The target is an ASCH domain-containing protein from Synergistales.

Target sequence: MKAISIRQPYAYGIETGIKTVEVRSWRTDYRGDLLICSSRQWALVPSLDPNELNPALFPQGVSICVVTLKDVVLLTKELLPYAGMDEMPETDRPLYGWLLENPRPVYHVDVRGKLHLFDVDDSLIEYIELKKEKAYEDLIKEQKELQARRSAELAKSS

Starting minibinder: MSAAFKFLIGVLKALARIAESGLSDKTKQELFDALIKKAQKAAPEISPEIFRRVYERIKRVLSGDYRRR

In silico complex, binder last:
Amino acid sequence: MKAISIRQPYAYGIETGIKTVEVRSWRTDYRGDLLICSSRQWALVPSLDPNELNPALFPQGVSICVVTLKDVVLLTKELLPYAGMDEMPETDRPLYGWLLENPRPVYHVDVRGKLHLFDVDDSLIEYIELKKEKAYEDLIKEQKELQARRSAELAKSS
Amino acid sequence: MSAAFKFLIGVLKALARIAESGLSDKTKQELFDALIKKAQKAAPEISPEIFRRVYERIKRVLSGDYRRR
């Protein structure tokens, strides 16, 4: 399977689905399943202190999840929220947004990452089945009801 | 980093502090459930599915069921 190395905590952000755009200075014609691996280097995030982040929660140098790489587009301001970013990077070169969907967590195995796309043996990929628990089912129901009420209220106030 | 992403990191850190405590498994479970409900109310723009993935990850870390080979 094709794989890419991403620094924590952003690899975790992709696993959860809060981050659906990966930003790179390079593009690819590859589309399909993409293994997300965590880098052995931590991301530089001014608002986060890496010493406050437990490495057991943000494992480095391992397989994290599989996503579908749907497309690669030029990065725009509209994509920033989906990239987990609040500002366009200061650069004079074009940047690309890699559009990711359907994150599927995998059991962590050690992976030596490379700078670009690399191959990982499919035998190392074992998907984790997510359990449905009543507490989460109740939360999902409550959130859907709240969103429906807010949408109805906004429609009335327009 | 976006505000939503920072909030999610904060939730994960709080769950981890509970997980690392000397509290009973029953008490930890009650605190996890309460924290996730409170977090979802505080950030209604974040999909419940995202909070489910955060919760599932913490439970795997506690059980040791997250690494292979």

All structures and binding effects here are computed predictions that only experiments could confirm.

Step 1. The binder's Phe5, in helix 1, packs against target Tyr10, Gly13 and Ile18, and its Ala16 against target Leu57. What do Phe5→Lys and Ala16→Met do together?

Result: The pair is predicted to be severely damaging, so the starting design remains the incumbent, the best so far. No reliable pose emerges. A charge on a largely nonpolar patch is a plausible cause, but the swaps cannot be separated.

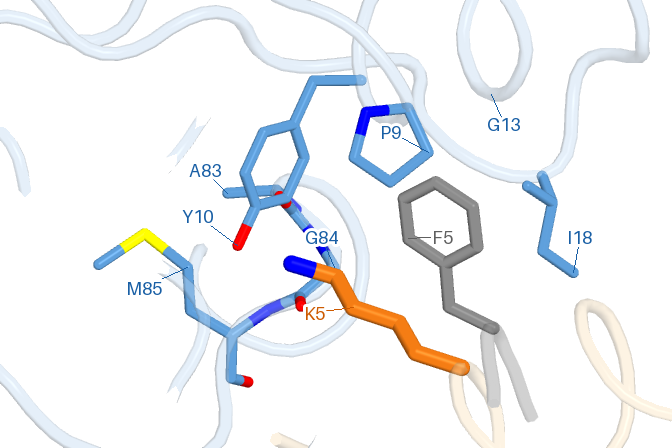
Phe5→Lys, overlaid on the earlier pose near target Tyr10, Gly13 and Ile18, with the old side chain gray, the new one orange and target residues blue. Dashes in these pictures mark polar contacts in a single prediction; the text counts only contacts that most of the models share.

Step 2. Binder Ser2, in the opening loop, makes a backbone hydrogen bond with target Gly84. Ile50, in helix 3, rests on target Thr16, Gly17 and Ile18. How do Ser2→Asn and Ile50→Val fare?

Result: The variant is predicted to bind more tightly and becomes the incumbent. Asn2 keeps the bond, adds one to the backbone of target Pro81 and touches Met85. The smaller Val50 retains isoleucine's partners. Either swap could be responsible.

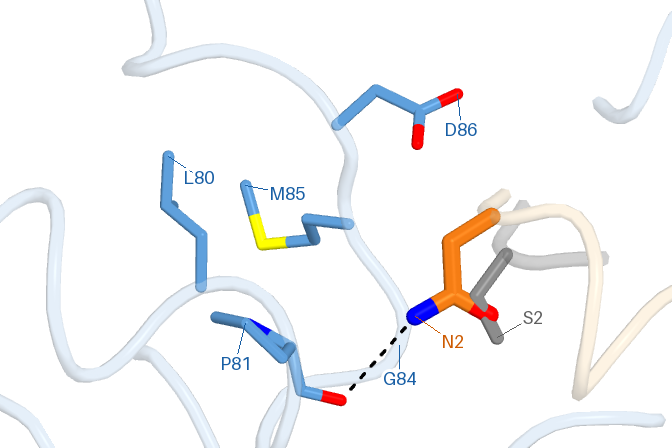
Ser2→Asn beside target Pro81, Gly84 and Met85.

Step 3. Binder Arg52, in helix 3, lies against target Tyr136 and Ile140. What follows from the charge reversal Arg52→Glu?

Result: It is predicted to be tolerated, and the incumbent stays. Glu52 retains Tyr136, loses Ile140 and forms a salt bridge with target Lys132, perhaps an even trade.

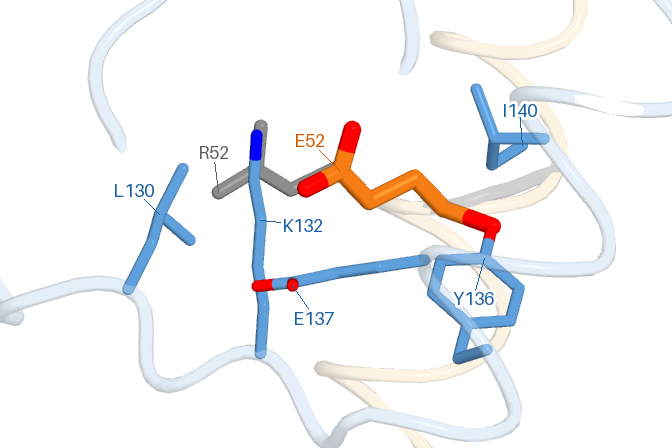
Arg52→Glu near target Lys132, Tyr136 and Ile140.

Step 4. Binder Gln29, in helix 2, has no lasting contact with the target. What does Gln29→Leu do?

Result: This swap is predicted to improve binding and is carried forward. Leu29 also stays off the target, though binder Ala16 now meets target Asn54. Leucine may stabilize the binder's helix, but the contacts offer no clear explanation.

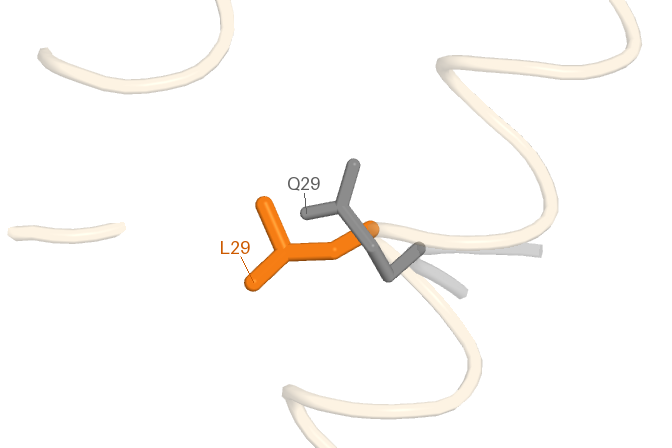
Gln29→Leu, with no target residue close enough to draw.

Step 5. In the binder's tail, Arg67 packs on target His108 and forms a salt bridge with Asp110. How does Arg67→Tyr compare?

Result: The variant underperforms in silico and is dropped. Tyr67 still reaches His108, but a neutral ring cannot replace the charge pairing with Asp110, which probably accounts for the loss.

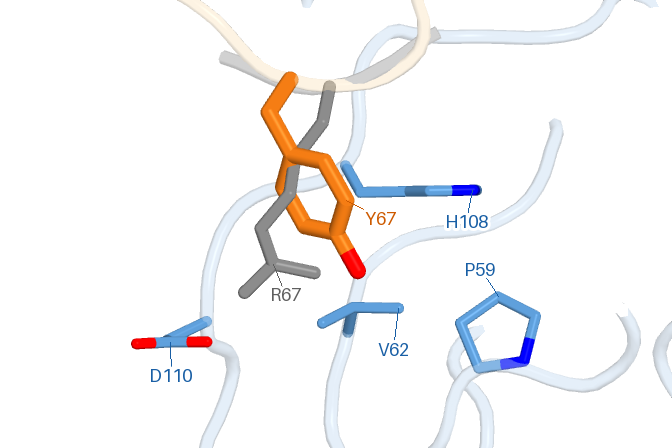
Arg67→Tyr beside target His108 and Asp110.

Step 6. Binder Phe5 now covers target Tyr10, Gly13, Ile18 and Lys19. What happens with Phe5→Ala?

Result: Binding is predicted to be much weaker, so Phe5 stays. Alanine holds none of these contacts. The ring appears to fill space left open by the target's glycine, which neither a methyl group nor, possibly, the lysine of step 1 can fill as well.

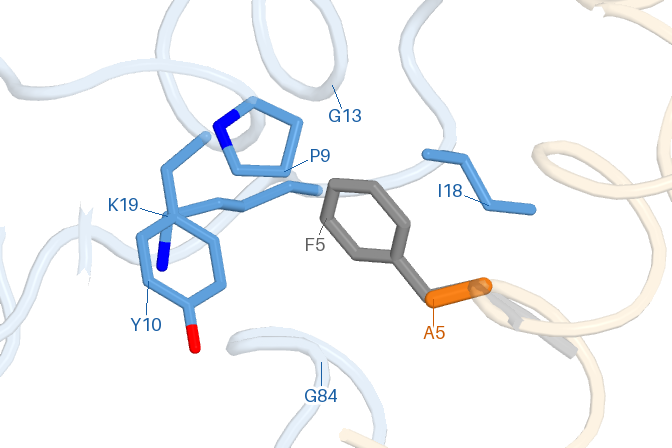
Phe5→Ala facing target Tyr10, Gly13, Ile18 and Lys19.

Step 7. Binder Ile36, in helix 2, makes no persistent target contact. What is the effect of Ile36→Phe?

Result: The swap is predicted to impair binding sharply and is discarded. Phe36 only grazes target Leu139, while contacts shift along binder helices 1 and 3. The ring may disturb the binder's own packing, though the interface does not settle this.

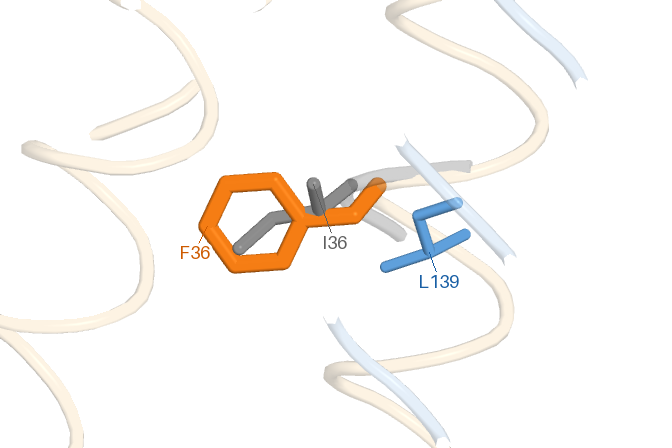
Ile36→Phe near target Leu139.

Step 8. Asp65, in the binder's tail, hydrogen-bonds to target Tyr107 and packs against it. How does Asp65→Thr fare?

Result: The variant is predicted to bind more weakly and is set aside. Thr65 merely brushes Tyr107, and the bond is gone. Aspartate's carboxylate is probably the better partner for a tyrosine hydroxyl.

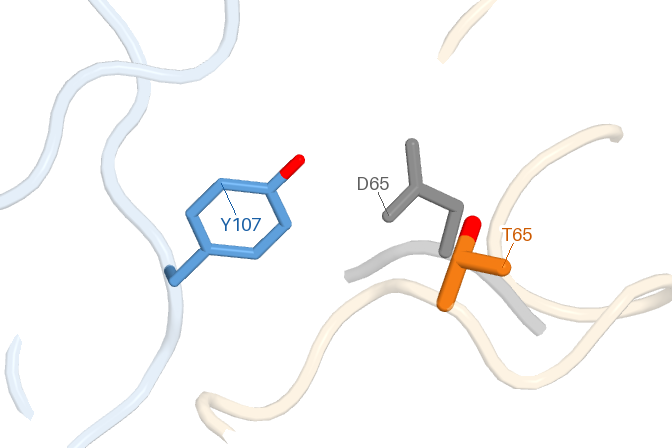
Asp65→Thr beside target Tyr107.

Step 9. Binder Leu12, in helix 1, sits against target Tyr12, Leu57 and Phe58. What comes of Leu12→Ala?

Result: It outperforms the incumbent in silico and replaces it. Ala12 keeps Tyr12 and Phe58 but gives up Leu57. Binder Ile9 gains target Tyr12, and Val54 gains target Thr16, while binder Glu56 no longer sits near the like charge of target Glu133. Less bulk may let the helices settle more comfortably.

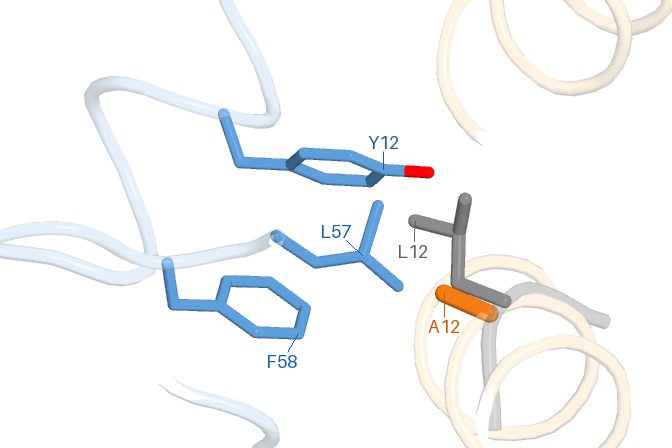
Leu12→Ala facing target Tyr12, Leu57 and Phe58.

Step 10. Binder Asn2 hydrogen-bonds to the backbone at target Pro81 and Gly84. Arg53, in helix 3, bonds to the backbone of target Thr16 and packs on Pro103. What do Asn2→Asp and Arg53→Gln do together?

Result: They are predicted to be strongly damaging, and neither is kept. Asp2 loses the Pro81 bond, and Gln53 retains only packing on Thr16. Aspartate cannot donate to a backbone carbonyl, and glutamine lacks arginine's reach and charge, so either could contribute.

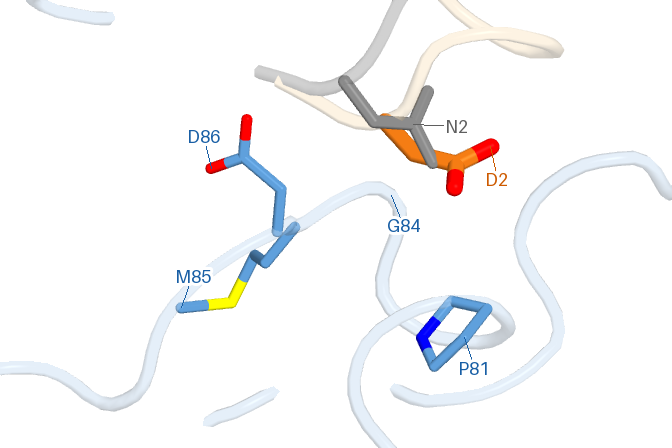
Asn2→Asp near target Pro81, Gly84 and Asp86.

Step 11. Binder Arg57, in helix 3, forms a salt bridge with target Glu15 and hydrogen-bonds to the backbone of Ala56 and Leu57. How does Arg57→Trp compare?

Result: It falls far behind in silico, so arginine remains. Trp57 packs on target Tyr12, Glu15, Pro59 and Ile64, but the salt bridge and Ala56 bond vanish and the pose shifts. The added packing apparently cannot offset the lost charge and awkward bulk.

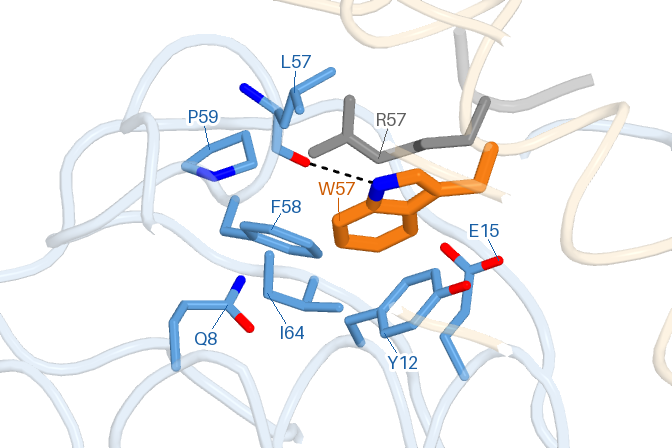
Trp replacing Arg57 among target Tyr12, Glu15, Pro59 and Ile64.

Step 12. With binder Arg57 still paired to target Glu15, what does Arg57→Lys do?

Result: Predicted binding is essentially unchanged, and the incumbent holds. Lys57 keeps the salt bridge and trades the backbone bonds for one to target His108. Together with step 11, this suggests that a slender, positive side chain matters more than those particular bonds.

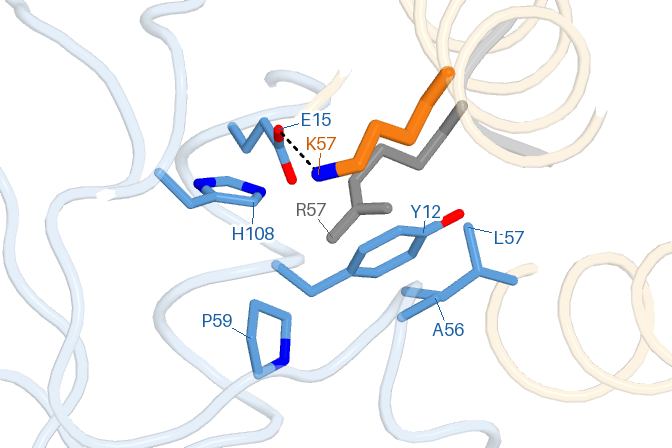
Arg57→Lys near target Glu15, Leu57 and His108.

Step 13. Binder Glu20, in helix 1, hydrogen-bonds to target Asn54. What follows from Glu20→Phe?

Result: The swap is predicted to be neutral and is not adopted. Phe20 lies against target Asn54 and Ala56, so packing may compensate for the missing bond.

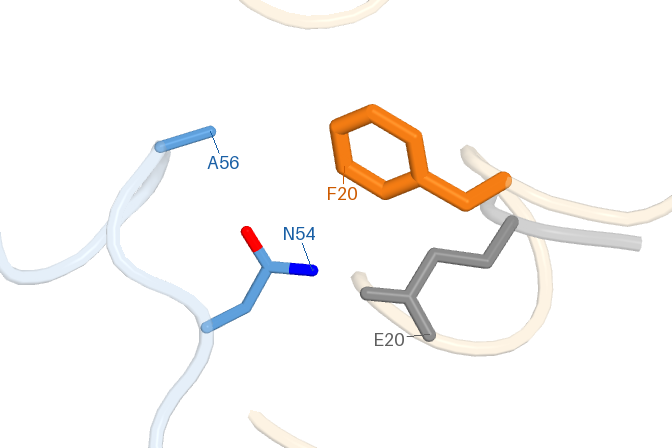
Glu20→Phe beside target Asn54 and Ala56.

Step 14. Binder Lys6, in helix 1, only skims target Ser47. How does Lys6→Asn fare?

Result: It matches the incumbent in silico without displacing it. Asn6 hydrogen-bonds to Ser47, but such a bond may gain little over bonding to water.

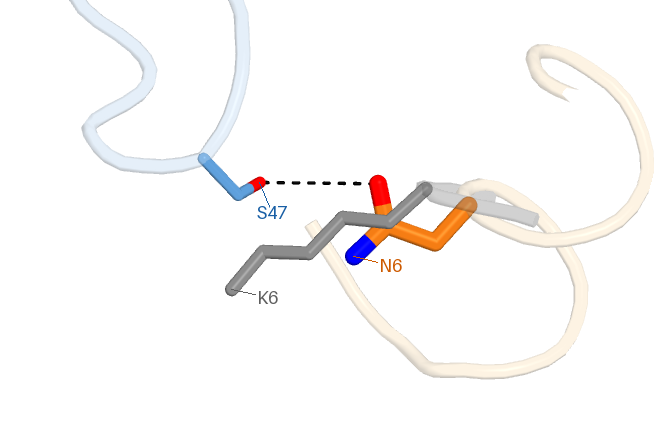
Lys6→Asn beside target Ser47.

Step 15. Binder Asn2 contacts target Pro81, Gly84 and Met85. What does the reversion Asn2→Ser do?

Result: It is predicted to be tolerated, and Asn2 stays. Ser2 loses the Pro81 bond but keeps Gly84 and Met85. That bond therefore looks dispensable, hinting that Val50 mattered in step 2, although the surrounding design has since changed.

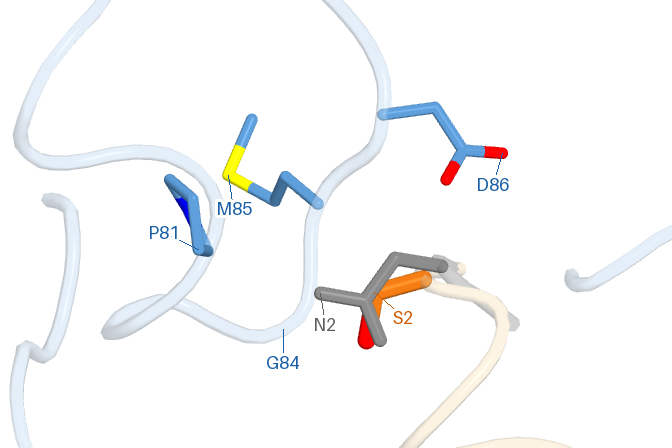
Asn2→Ser near target Pro81, Gly84 and Met85.

Step 16. Binder Arg52 has no stable target contact in the incumbent. What is the effect of Arg52→Gln?

Result: Predicted binding stays about level, so the swap is not kept. Gln52 touches target Tyr136, and binder helix 2 picks up target Leu139 and Gln143. As in step 3, this position seems indifferent to charge.

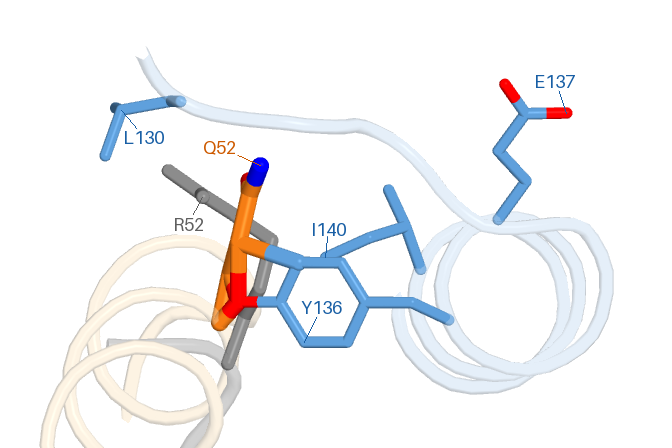
Arg52→Gln near target Tyr136 and Ile140.

Step 17. In binder helix 3, Glu49 lightly touches target Thr16, while Arg53 engages Thr16 and Pro103. How do Glu49→Asp and Arg53→Lys compare?

Result: The pair performs on a par in silico, leaving the incumbent in place. Asp49 remains marginal. Lys53 packs on both partners and moves its hydrogen bond to the backbone of Pro103, suggesting that another long, positive side chain can serve.

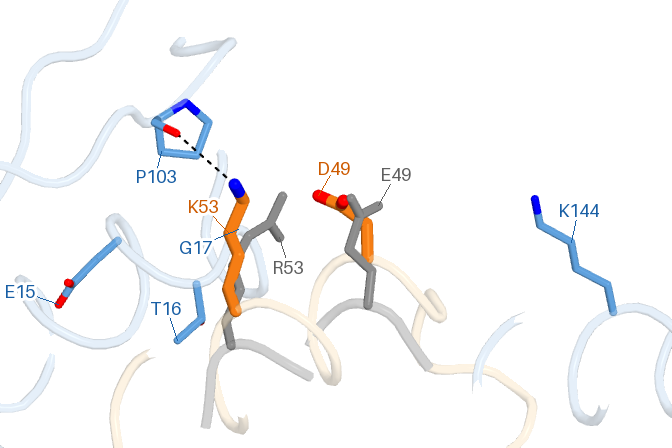
Arg53→Lys and Glu49→Asp near target Thr16 and Pro103.

Step 18. Binder Glu20 bonds to target Asn54, and Arg57 pairs with target Glu15. What happens when Glu20→Phe and Arg57→Lys are combined?

Result: No appreciable change in binding is predicted, and the incumbent stands. Both residues repeat the contacts they made separately, with no sign that they reinforce each other.

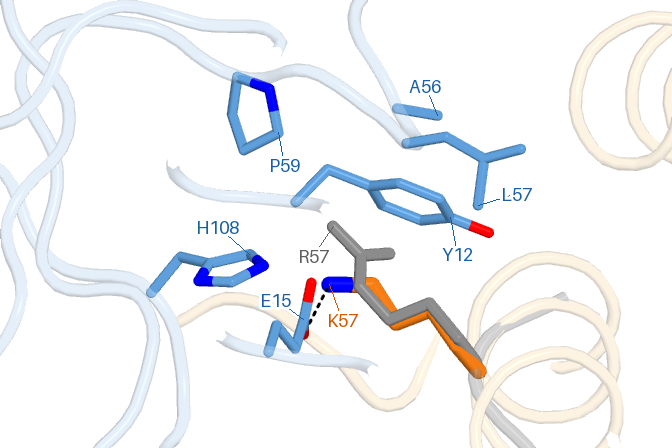
Arg57→Lys near target Glu15, Leu57 and His108.

The best design overall comes from step 9. It carries Ser2→Asn, Leu12→Ala, Gln29→Leu and Ile50→Val, has a confidently modelled interface, and is predicted to bind far more tightly than the start.

Final minibinder: MNAAFKFLIGVAKALARIAESGLSDKTKLELFDALIKKAQKAAPEISPEVFRRVYERIKRVLSGDYRRR

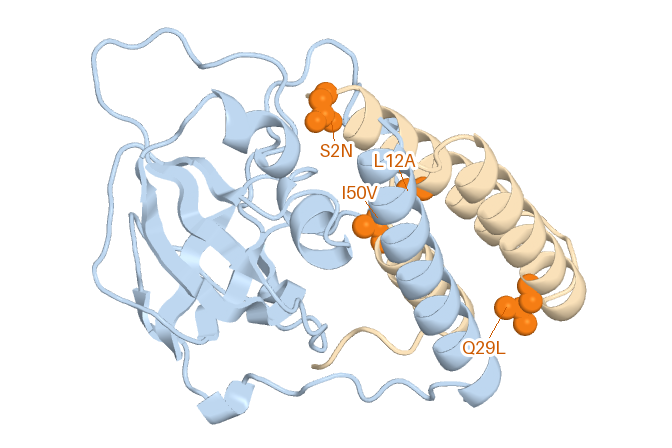
The final complex, with the target pale blue, the binder pale orange and side chains that differ from the start as orange spheres.

Against this target, the predictions favor a nonpolar center with well-matched side chain sizes. Binder position 5 wants a large ring like phenylalanine over target Tyr10, Gly13 and Ile18, whereas position 12 does better with alanine than leucine against target Tyr12 and Phe58. Valine suits position 50, beside target Thr16 to Ile18, although it was never tested alone.

Around that center, they favor specific polar partners: arginine or lysine at binder position 57 for target Glu15, aspartate at 65 for Tyr107, arginine at 67 for Asp110, and probably a long, positive residue at 53. Asparagine or serine works at position 2, and positions 6, 20 and 52 accept varied chemistry. Off the interface, leucine is preferred to glutamine at 29.

The changes to avoid are shrinking Phe5, introducing bulky rings at 36 or 57, breaking the tail's polar pairings, and combining Asp2 with Gln53. New contacts alone do not guarantee tighter predicted binding.